# Nanobody design against an actinomycete pyridoxamine 5'-phosphate oxidase domain protein

The target was a pyridoxamine 5'-phosphate oxidase N-terminal domain-containing protein from Actinomycetes, possibly just one of its domains.

Target sequence: MTDIQSVQTVPSFDVLAGADCVLLTTFRRDGTAVATPLAHVVEDGVVYVSTMADSGKVKRLRRDATVTIANCTLRGKPTGPTYHGVATVLSGEEGERAIRRTEVKHWVNRPIHFYQRRLRRRVVVGLAIRPAPLS

Starting nanobody: QVQLVESGGGLVQAGGSLRLSCAASGFTSGILFTHWYRQAPGKEREWVAAISALTGRTHYADSVKGRFTISRDNAKNTVYLQMNSLKPEDTAVYYCNVNKLASGYGIGGYWGQGTQVTVSA

Predicted starting complex, target first:
């Protein structure tokens, strides 16, 4: 009764708040799954993460926002159910706010974002990951 | 488990059209993407098109863009490939493939048996 194998509908991703990381899976055009563990924060039912604008996951998300997401260990081992989601690459003020949210929960992101932005001259972006609609 | 059955293949003259169907049955919840692939004799299997179950977004290989259209009928659990302006180079066995959440935490790929499309000059 506890391990439903079909797509579950959840109204919010507050269920993912109890851990420090999510395993975010993005997809190539041919359906190849690419899973990445990411430090996350949940606010108002939405999962926020930071990542590099030039990363493969951002390229894939701009093509198609379909993802799966689960809580995971730092090494990427899932620790709970996997859900369908839609990930948006954020821009402008909304994006900067998302990055700051990740820095509040994960203090180490402050020096990492500084290093990436100032020394590596990379662009950091925020992602907002929301539950899939009822199926 | 999920089962996929392709249909609609056949022999058609260059410039003609065919519509392929991929009917899904069994445990169909959790499908993320449905794809079409094709394999011509002596060649590697080639990705053709995809549609996302969640976003409805469609994606095409450059070789078919503008000529082929992928679509979905959710009520029938069926994905279609409308193939227009067919060329002899489109001759191949066409396969339906889905990405689906499997038991536990994994994502599985499931294939149909294929349908032959032959385009004569």
């Amino acid at each position: 009764m506890t391990d439903i194998q079909s797509v579950q509908t959840v109204p919010s991703f507050d269920v993912l708040a109890g851990a420090d990381c999510v395993l975010l899976t993005t997809f190539r055009r041919d359906g190849t799954a690419v899973a990445t563990p990411l430090a996350h924060v949940v606010e108002d039912g939405v999962v926020y993460v930071s990542t590099m604008a030039d990363s493969g996951k951002v390229k894939r998300l701009r093509r198609d926002a379909t993802v799966t997401i689960a809580n995971c260990t730092l090494r990427g081992k899932p620790t709970g159910p996997t859900y369908h989601g839609v990930a948006t690459v954020l821009s402008g003020e909304e994006g900067e706010r998302a990055i700051r949210r990740t820095e509040v929960k994960h203090w180490v992101n402050r020096p990492i974002h500084f290093y990436q932005r100032r020394l590596r001259r990379r662009v950091v972006v925020g992602l907002a990951i929301r539950p899939a609609p009822l199926s | 488990q999920v089962q996929l059955v392709e249909s609609g293949g056949g022999l058609v003259q260059a410039g003609g059209s065919l519509r392929l169907s991929c009917a899904a049955s069994g445990f169909t919840s959790g499908i993320l993407f449905t794809h079409w692939y094709r394999q011509a004799p002596g060649k590697e299997r080639e990705w053709v098109a995809a549609i996302s179950a969640l976003t409805g977004r469609t994606h095409y290989a450059d070789s078919v863009k503008g000529r082929f259209t992928i679509s979905r009928d959710n009520a029938k659990n069926t994905v279609y490939l409308q193939m227009n302006s067919l060329k002899p180079e489109d001759t191949a066995v066409y396969y339906c493939n889905v990405n689906k959440l499997a038991s536990g935490y994994g994502i599985g790929g499931y294939w149909g048996q294929g349908t032959q499309v032959t385009v004569s000059a």

The site spanned target strands carrying Phe27, Gly31, Thr66, Thr68 and His84, bordered by helical Arg63 and loop residues including Arg29, Asp64 and Thr82. Numbering is sequential along each chain, not by an antibody scheme. All structures and binding outcomes here were computed, not measured.

## CDR1 and CDR2 around target Thr66

The starting nanobody served as the lead, and its first variant was Phe33→Tyr in CDR1, whose ring lay against target Phe27, Asp64 and Thr66. Predicted affinity was far lower, and no reliable pose emerged. The added hydroxyl may have lacked room or a polar partner.

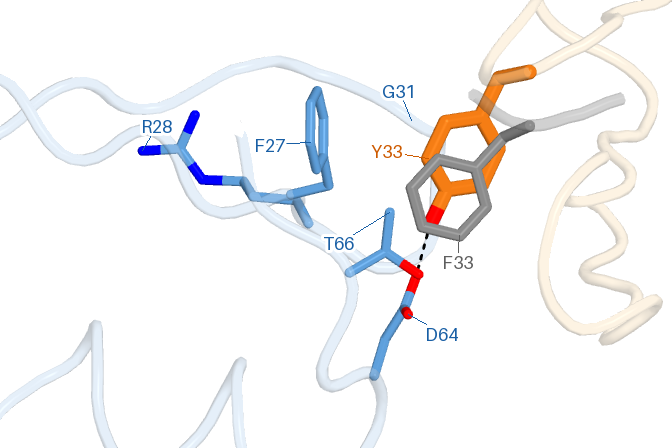
Phe33→Tyr near target Phe27, Asp64 and Thr66, with the old side chain gray, the new one orange and target residues blue. Dashes in these pictures mark polar contacts in a single prediction; the text counts only contacts that most of the models share.

Ser52→Asn changed a CDR2 residue that hydrogen-bonded to target Thr66. This variant ranked far lower, its placement uncertain. The bulkier amide probably could not reproduce the bond made by serine's short hydroxyl.

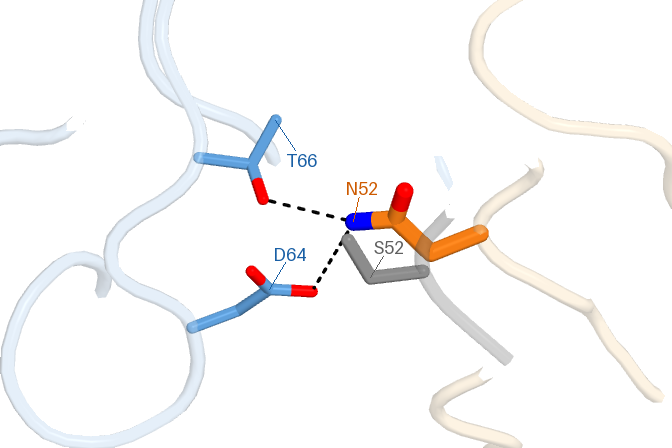
Ser52→Asn beside target Asp64 and Thr66.

## CDR3 and the contacts across the sheet

Arg57→Lys/Leu101→Ile/Tyr105→Gly altered CDR2 and CDR3. Arg57 had bonded to target Arg63's backbone and touched Asp64; Leu101 had met target Thr82 and His84, and Tyr105 target Pro78 and Gly80. Predicted affinity increased, making this the current lead. Lys57 kept the backbone bond, Ile101 additionally reached target Val7 and Thr68, and Gly105's backbone bonded to target Thr82. Branched packing and a more flexible loop plausibly helped, though no replacement was isolated.

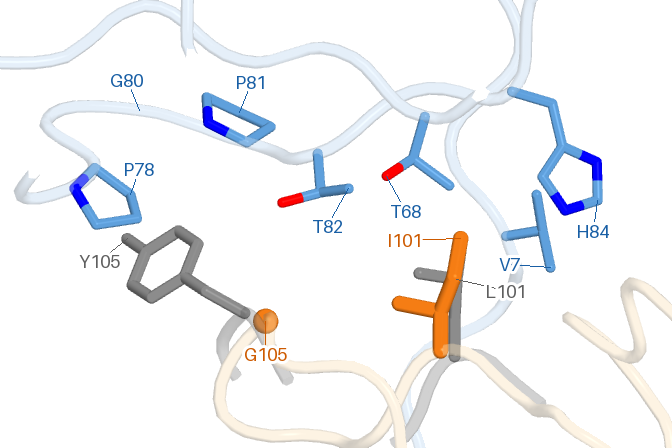
Leu101→Ile/Tyr105→Gly near target Val7, Thr68, Pro78, Thr82 and His84.

Phe33→Gly/Asn99→Arg/Gly105→Asn replaced the ring against target Phe27, a CDR3 amide bonded to target Gly31's backbone, and the glycine bonded to target Thr82. The predicted effect was strongly negative, with no dependable pose. A cavity at 33 or crowding at 99 could have been responsible.

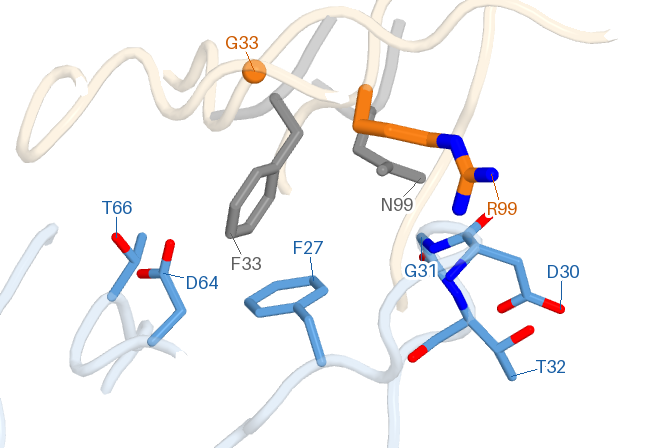
Phe33→Gly/Asn99→Arg laid onto the earlier pose, near target Phe27, Gly31 and Thr66.

Phe33→Tyr was then tried on the current lead, where the ring still touched target Phe27, Asp64 and Thr66. Again it ranked far lower and could not be placed with confidence, suggesting a local intolerance of the hydroxyl.

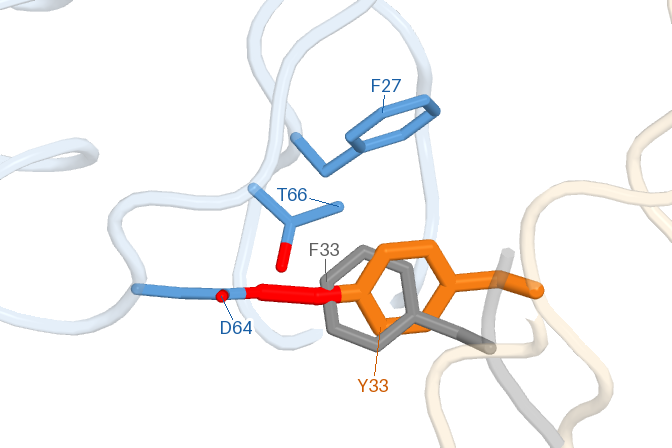
Phe33→Tyr beside target Phe27, Asp64 and Thr66.

In Phe27→Trp/Ser52→Lys/His59→Gln, the binder's own Phe27 had no consistent contact, Ser52 bonded to target Thr66, and CDR2 His59 rested against target Arg63 and bonded to Asp64. Predicted affinity fell sharply and the pose became uncertain. Two hydrogen-bonding side chains had changed together, so either might have mattered.

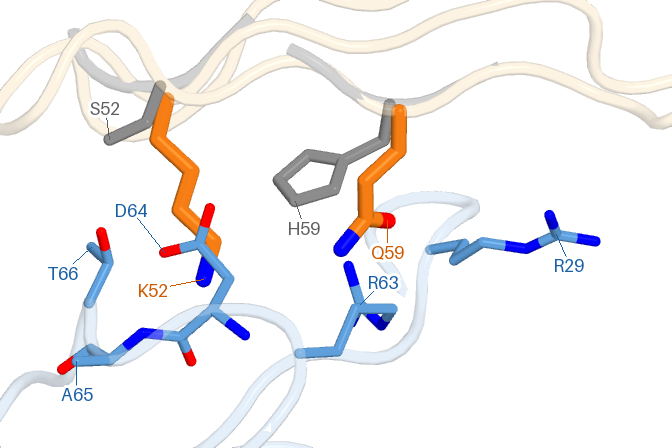
Ser52→Lys/His59→Gln laid onto the earlier pose, near target Arg63, Asp64 and Thr66.

Ser29→Gly/Asn99→Thr/Ile101→Tyr changed a CDR1 contact with target Ser6, the bond to target Gly31, and the packing against target Val7, Thr68, Thr82 and His84. The variant ranked far lower. Gly29 and Thr99 only grazed the target, Tyr101 retained just Thr82, and Gly105 lost its bond. Threonine was perhaps too short, and tyrosine too bulky.

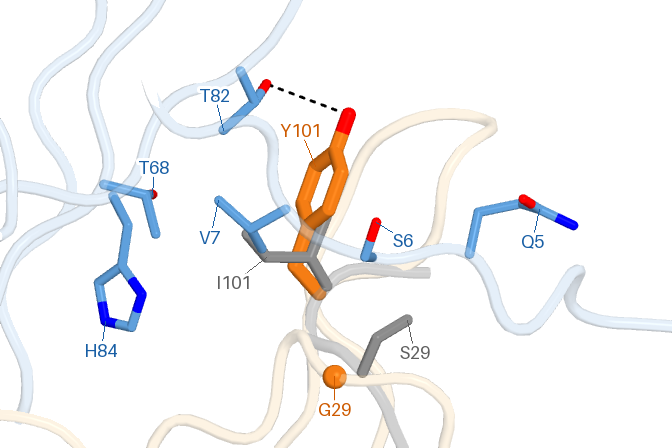
Ser29→Gly/Ile101→Tyr near target Ser6, Val7, Thr68, Thr82 and His84.

Ile101→Arg alone changed the side chain lying among target Val7, Thr68, Thr82 and His84. It was predicted to destabilize the complex severely, leaving no trustworthy pose. A long, charged group apparently suited this patch poorly compared with a compact hydrocarbon.

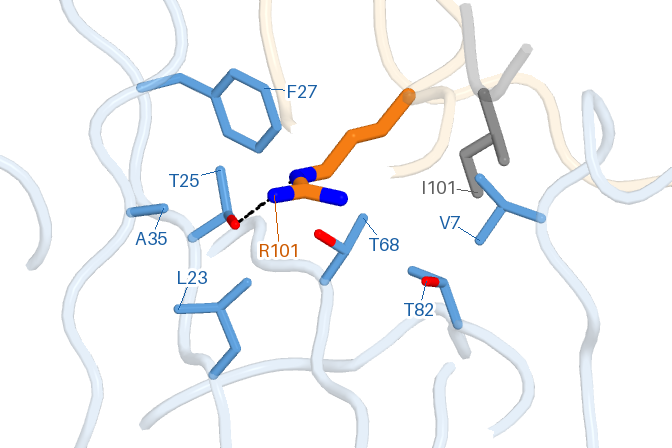
Ile101→Arg near target Val7, Phe27, Thr68 and Thr82.

Gly30→Leu/Phe33→Ser/Ser52→Asp involved a CDR1 glycine brushing target Val7 and His84, the ring against target Phe27, and the hydroxyl bonded to target Thr66. Predicted affinity was much lower, with placement unresolved. Lost aromatic packing or a new negative charge near target Asp64 could explain this.

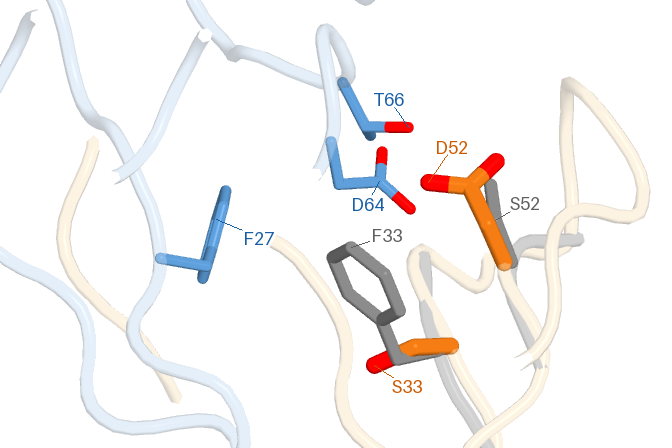
Phe33→Ser/Ser52→Asp laid onto the earlier pose, near target Phe27, Asp64 and Thr66.

Ser52→Asp/Lys57→Arg/Gly105→Thr changed residues bonded to target Thr66, Arg63 and Thr82, respectively. The predicted effect was strongly negative, and no convincing pose formed. Arg57 had been accommodated in the starting design, making the other replacements likelier causes.

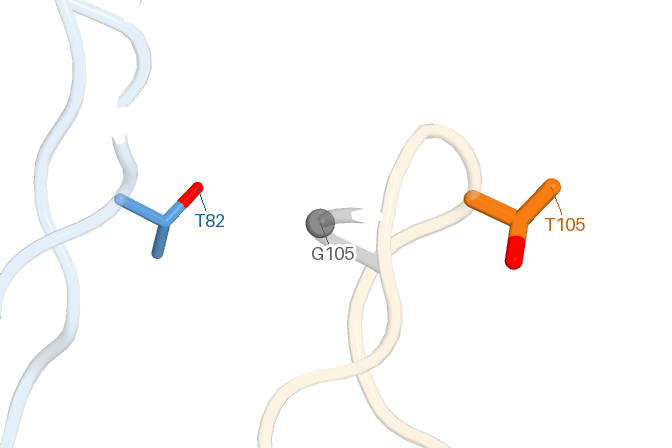
Gly105→Thr laid onto the earlier pose, beside target Thr82.

## The patch around target His84 and Phe27

Leu54→Val shortened a CDR2 side chain that by then touched only target Ala132. Predicted affinity was higher, and this became the current lead. Val54 settled against target Thr66 and His84, and binder Thr55 gained contact with Thr66, although framework Tyr60 lost its backbone bond to target Arg29. The smaller side chain probably let the loop sit closer to the sheet.

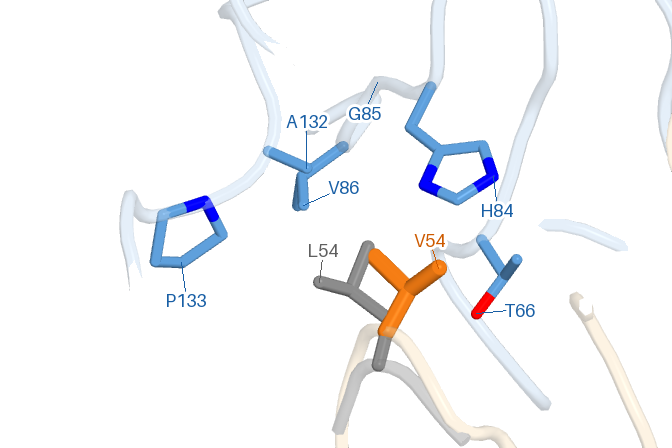
Leu54→Val near target Thr66, His84 and Ala132.

Ser29→Thr/Leu32→Met/His59→Glu changed a faint contact with target Ser6, CDR1 packing against target Phe27, Thr68 and His84, and the bond to target Asp64. It ranked far lower, without a credible pose. Glutamate may have repelled Asp64, though methionine could also have fitted less snugly.

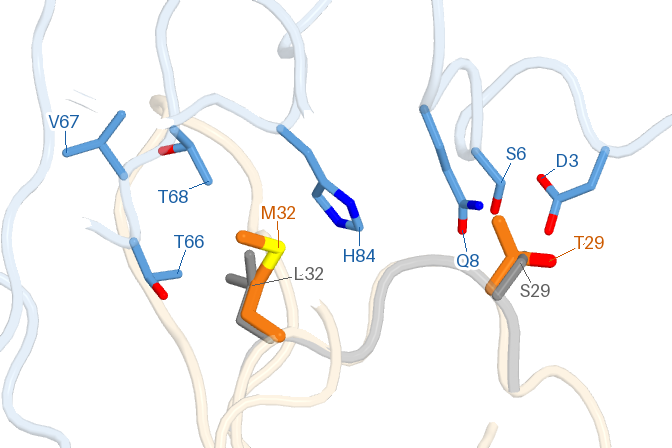
Ser29→Thr/Leu32→Met laid onto the earlier pose, near target Ser6, Thr68 and His84.

Ile107→Gln replaced a CDR3 side chain resting on target Phe27 and Thr68. Predicted affinity decreased. The pose shifted, with Gln107 only skimming target Gly31; Val54 lost target His84, and Ile101 lost target Thr68 and Thr82. Isoleucine's nonpolar contact seemed to have helped position the wider interface.

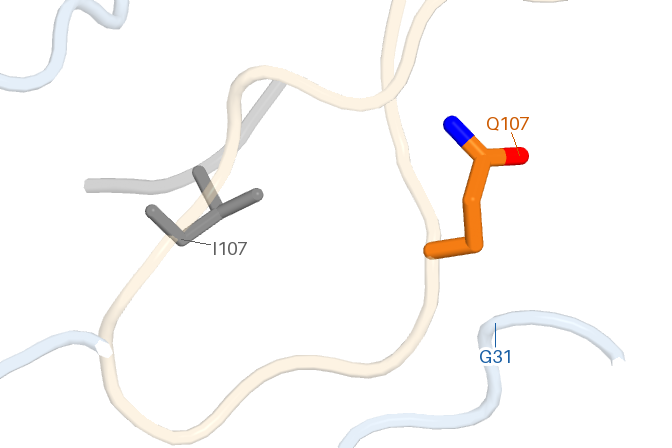
Ile107→Gln near target Gly31, with the old binder laid onto the new pose.

## The target's Arg29–Gly31 turn and the neighbouring sheet

Gly26→Ser/Thr28→Ile/Asn99→Gln changed two CDR1 residues without lasting contacts and an asparagine that now scarcely reached target Gly31. The variant ranked higher and became the current lead. Gln99 bonded to Gly31's backbone, while Ser26 and Ile28 still made no lasting contact. Framework Tyr60 regained its bond to target Arg29, and framework Asp62 formed a salt bridge with that arginine. Lys57 traded its bond to target Arg63 for contact with Asp64, Phe33 lost target Asp64, and framework Tyr37 lost its bond to target Asp30. Glutamine's extra reach plausibly helped, but indirect CDR1 effects could not be excluded.

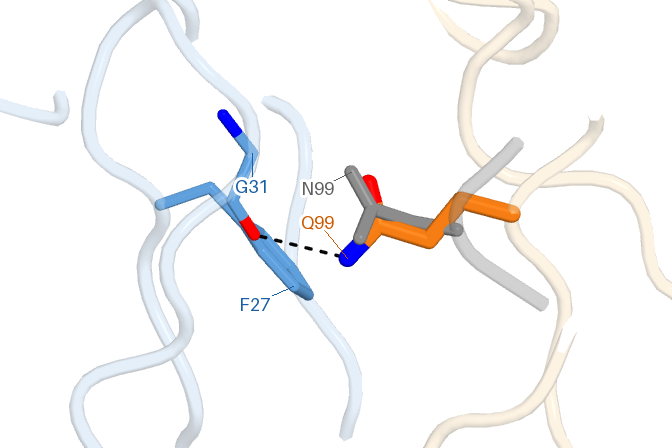
Asn99→Gln beside target Phe27 and Gly31.

Ile31→Arg/Val54→Gly/Gln99→Glu altered a CDR1 residue whose backbone bonded to target His84, the valine against target Thr66 and His84, and the amide bonded to target Gly31. Predicted affinity dropped steeply, with no reliable placement. Glycine removed packing and glutamate lacks the amide's hydrogen-bond donor, either of which might have contributed.

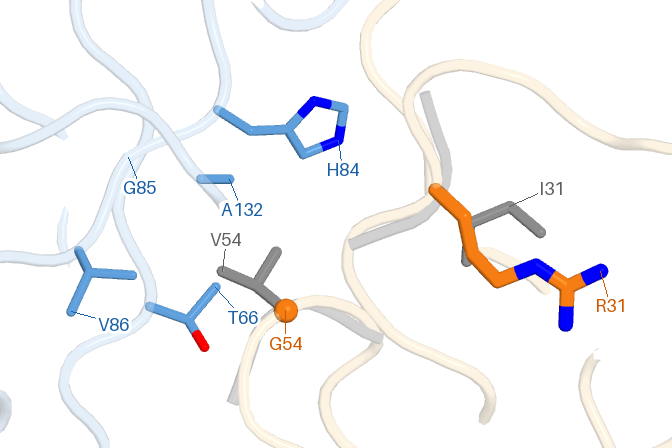
Ile31→Arg/Val54→Gly laid onto the earlier pose, near target Thr66, His84 and Val86.

## What this target wants from a binder

The best design carried Gly26→Ser/Thr28→Ile/Leu54→Val/Arg57→Lys/Asn99→Gln/Leu101→Ile/Tyr105→Gly. It ranked far higher than the start, with a confidently predicted interface.

Final nanobody: QVQLVESGGGLVQAGGSLRLSCAASSFISGILFTHWYRQAPGKEREWVAAISAVTGKTHYADSVKGRFTISRDNAKNTVYLQMNSLKPEDTAVYYCNVQKIASGGGIGGYWGQGTQVTVSA

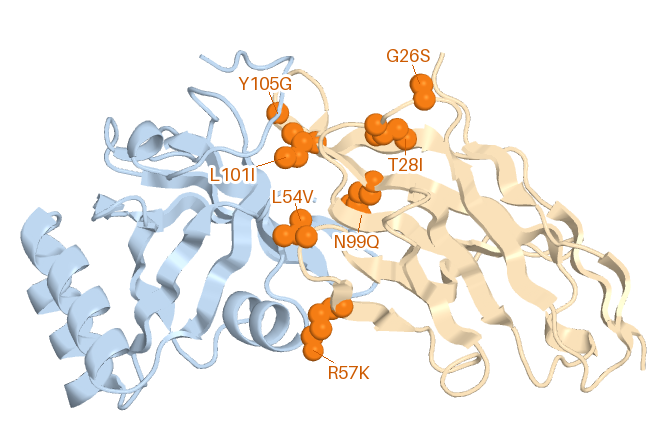
The final complex, with the target pale blue, the binder pale orange and side chains differing from the start as orange spheres.

The predictions favored close nonpolar packing over target Phe27, Thr66, Thr68 and His84, supplied by binder Leu32, Phe33, Val54, Ile101 and Ile107. Single replacements supported phenylalanine over tyrosine at 33, valine over leucine at 54, and isoleucine over arginine at 101 or glutamine at 107.

Around that core, they favored a small hydroxyl at binder 52 for target Thr66. Less directly supported were binder His59 for target Asp64, Gln99 for target Gly31, Gly105 for target Thr82, and Asp62 for target Arg29. Backbone bonds from binder Gly30 and Ile31 to target His84 also held the modelled complex together. The changes to avoid, by these predictions, were enlarging Ser52, adding polarity or charge to the nonpolar core, and probably placing acidic side chains beside target Asp64.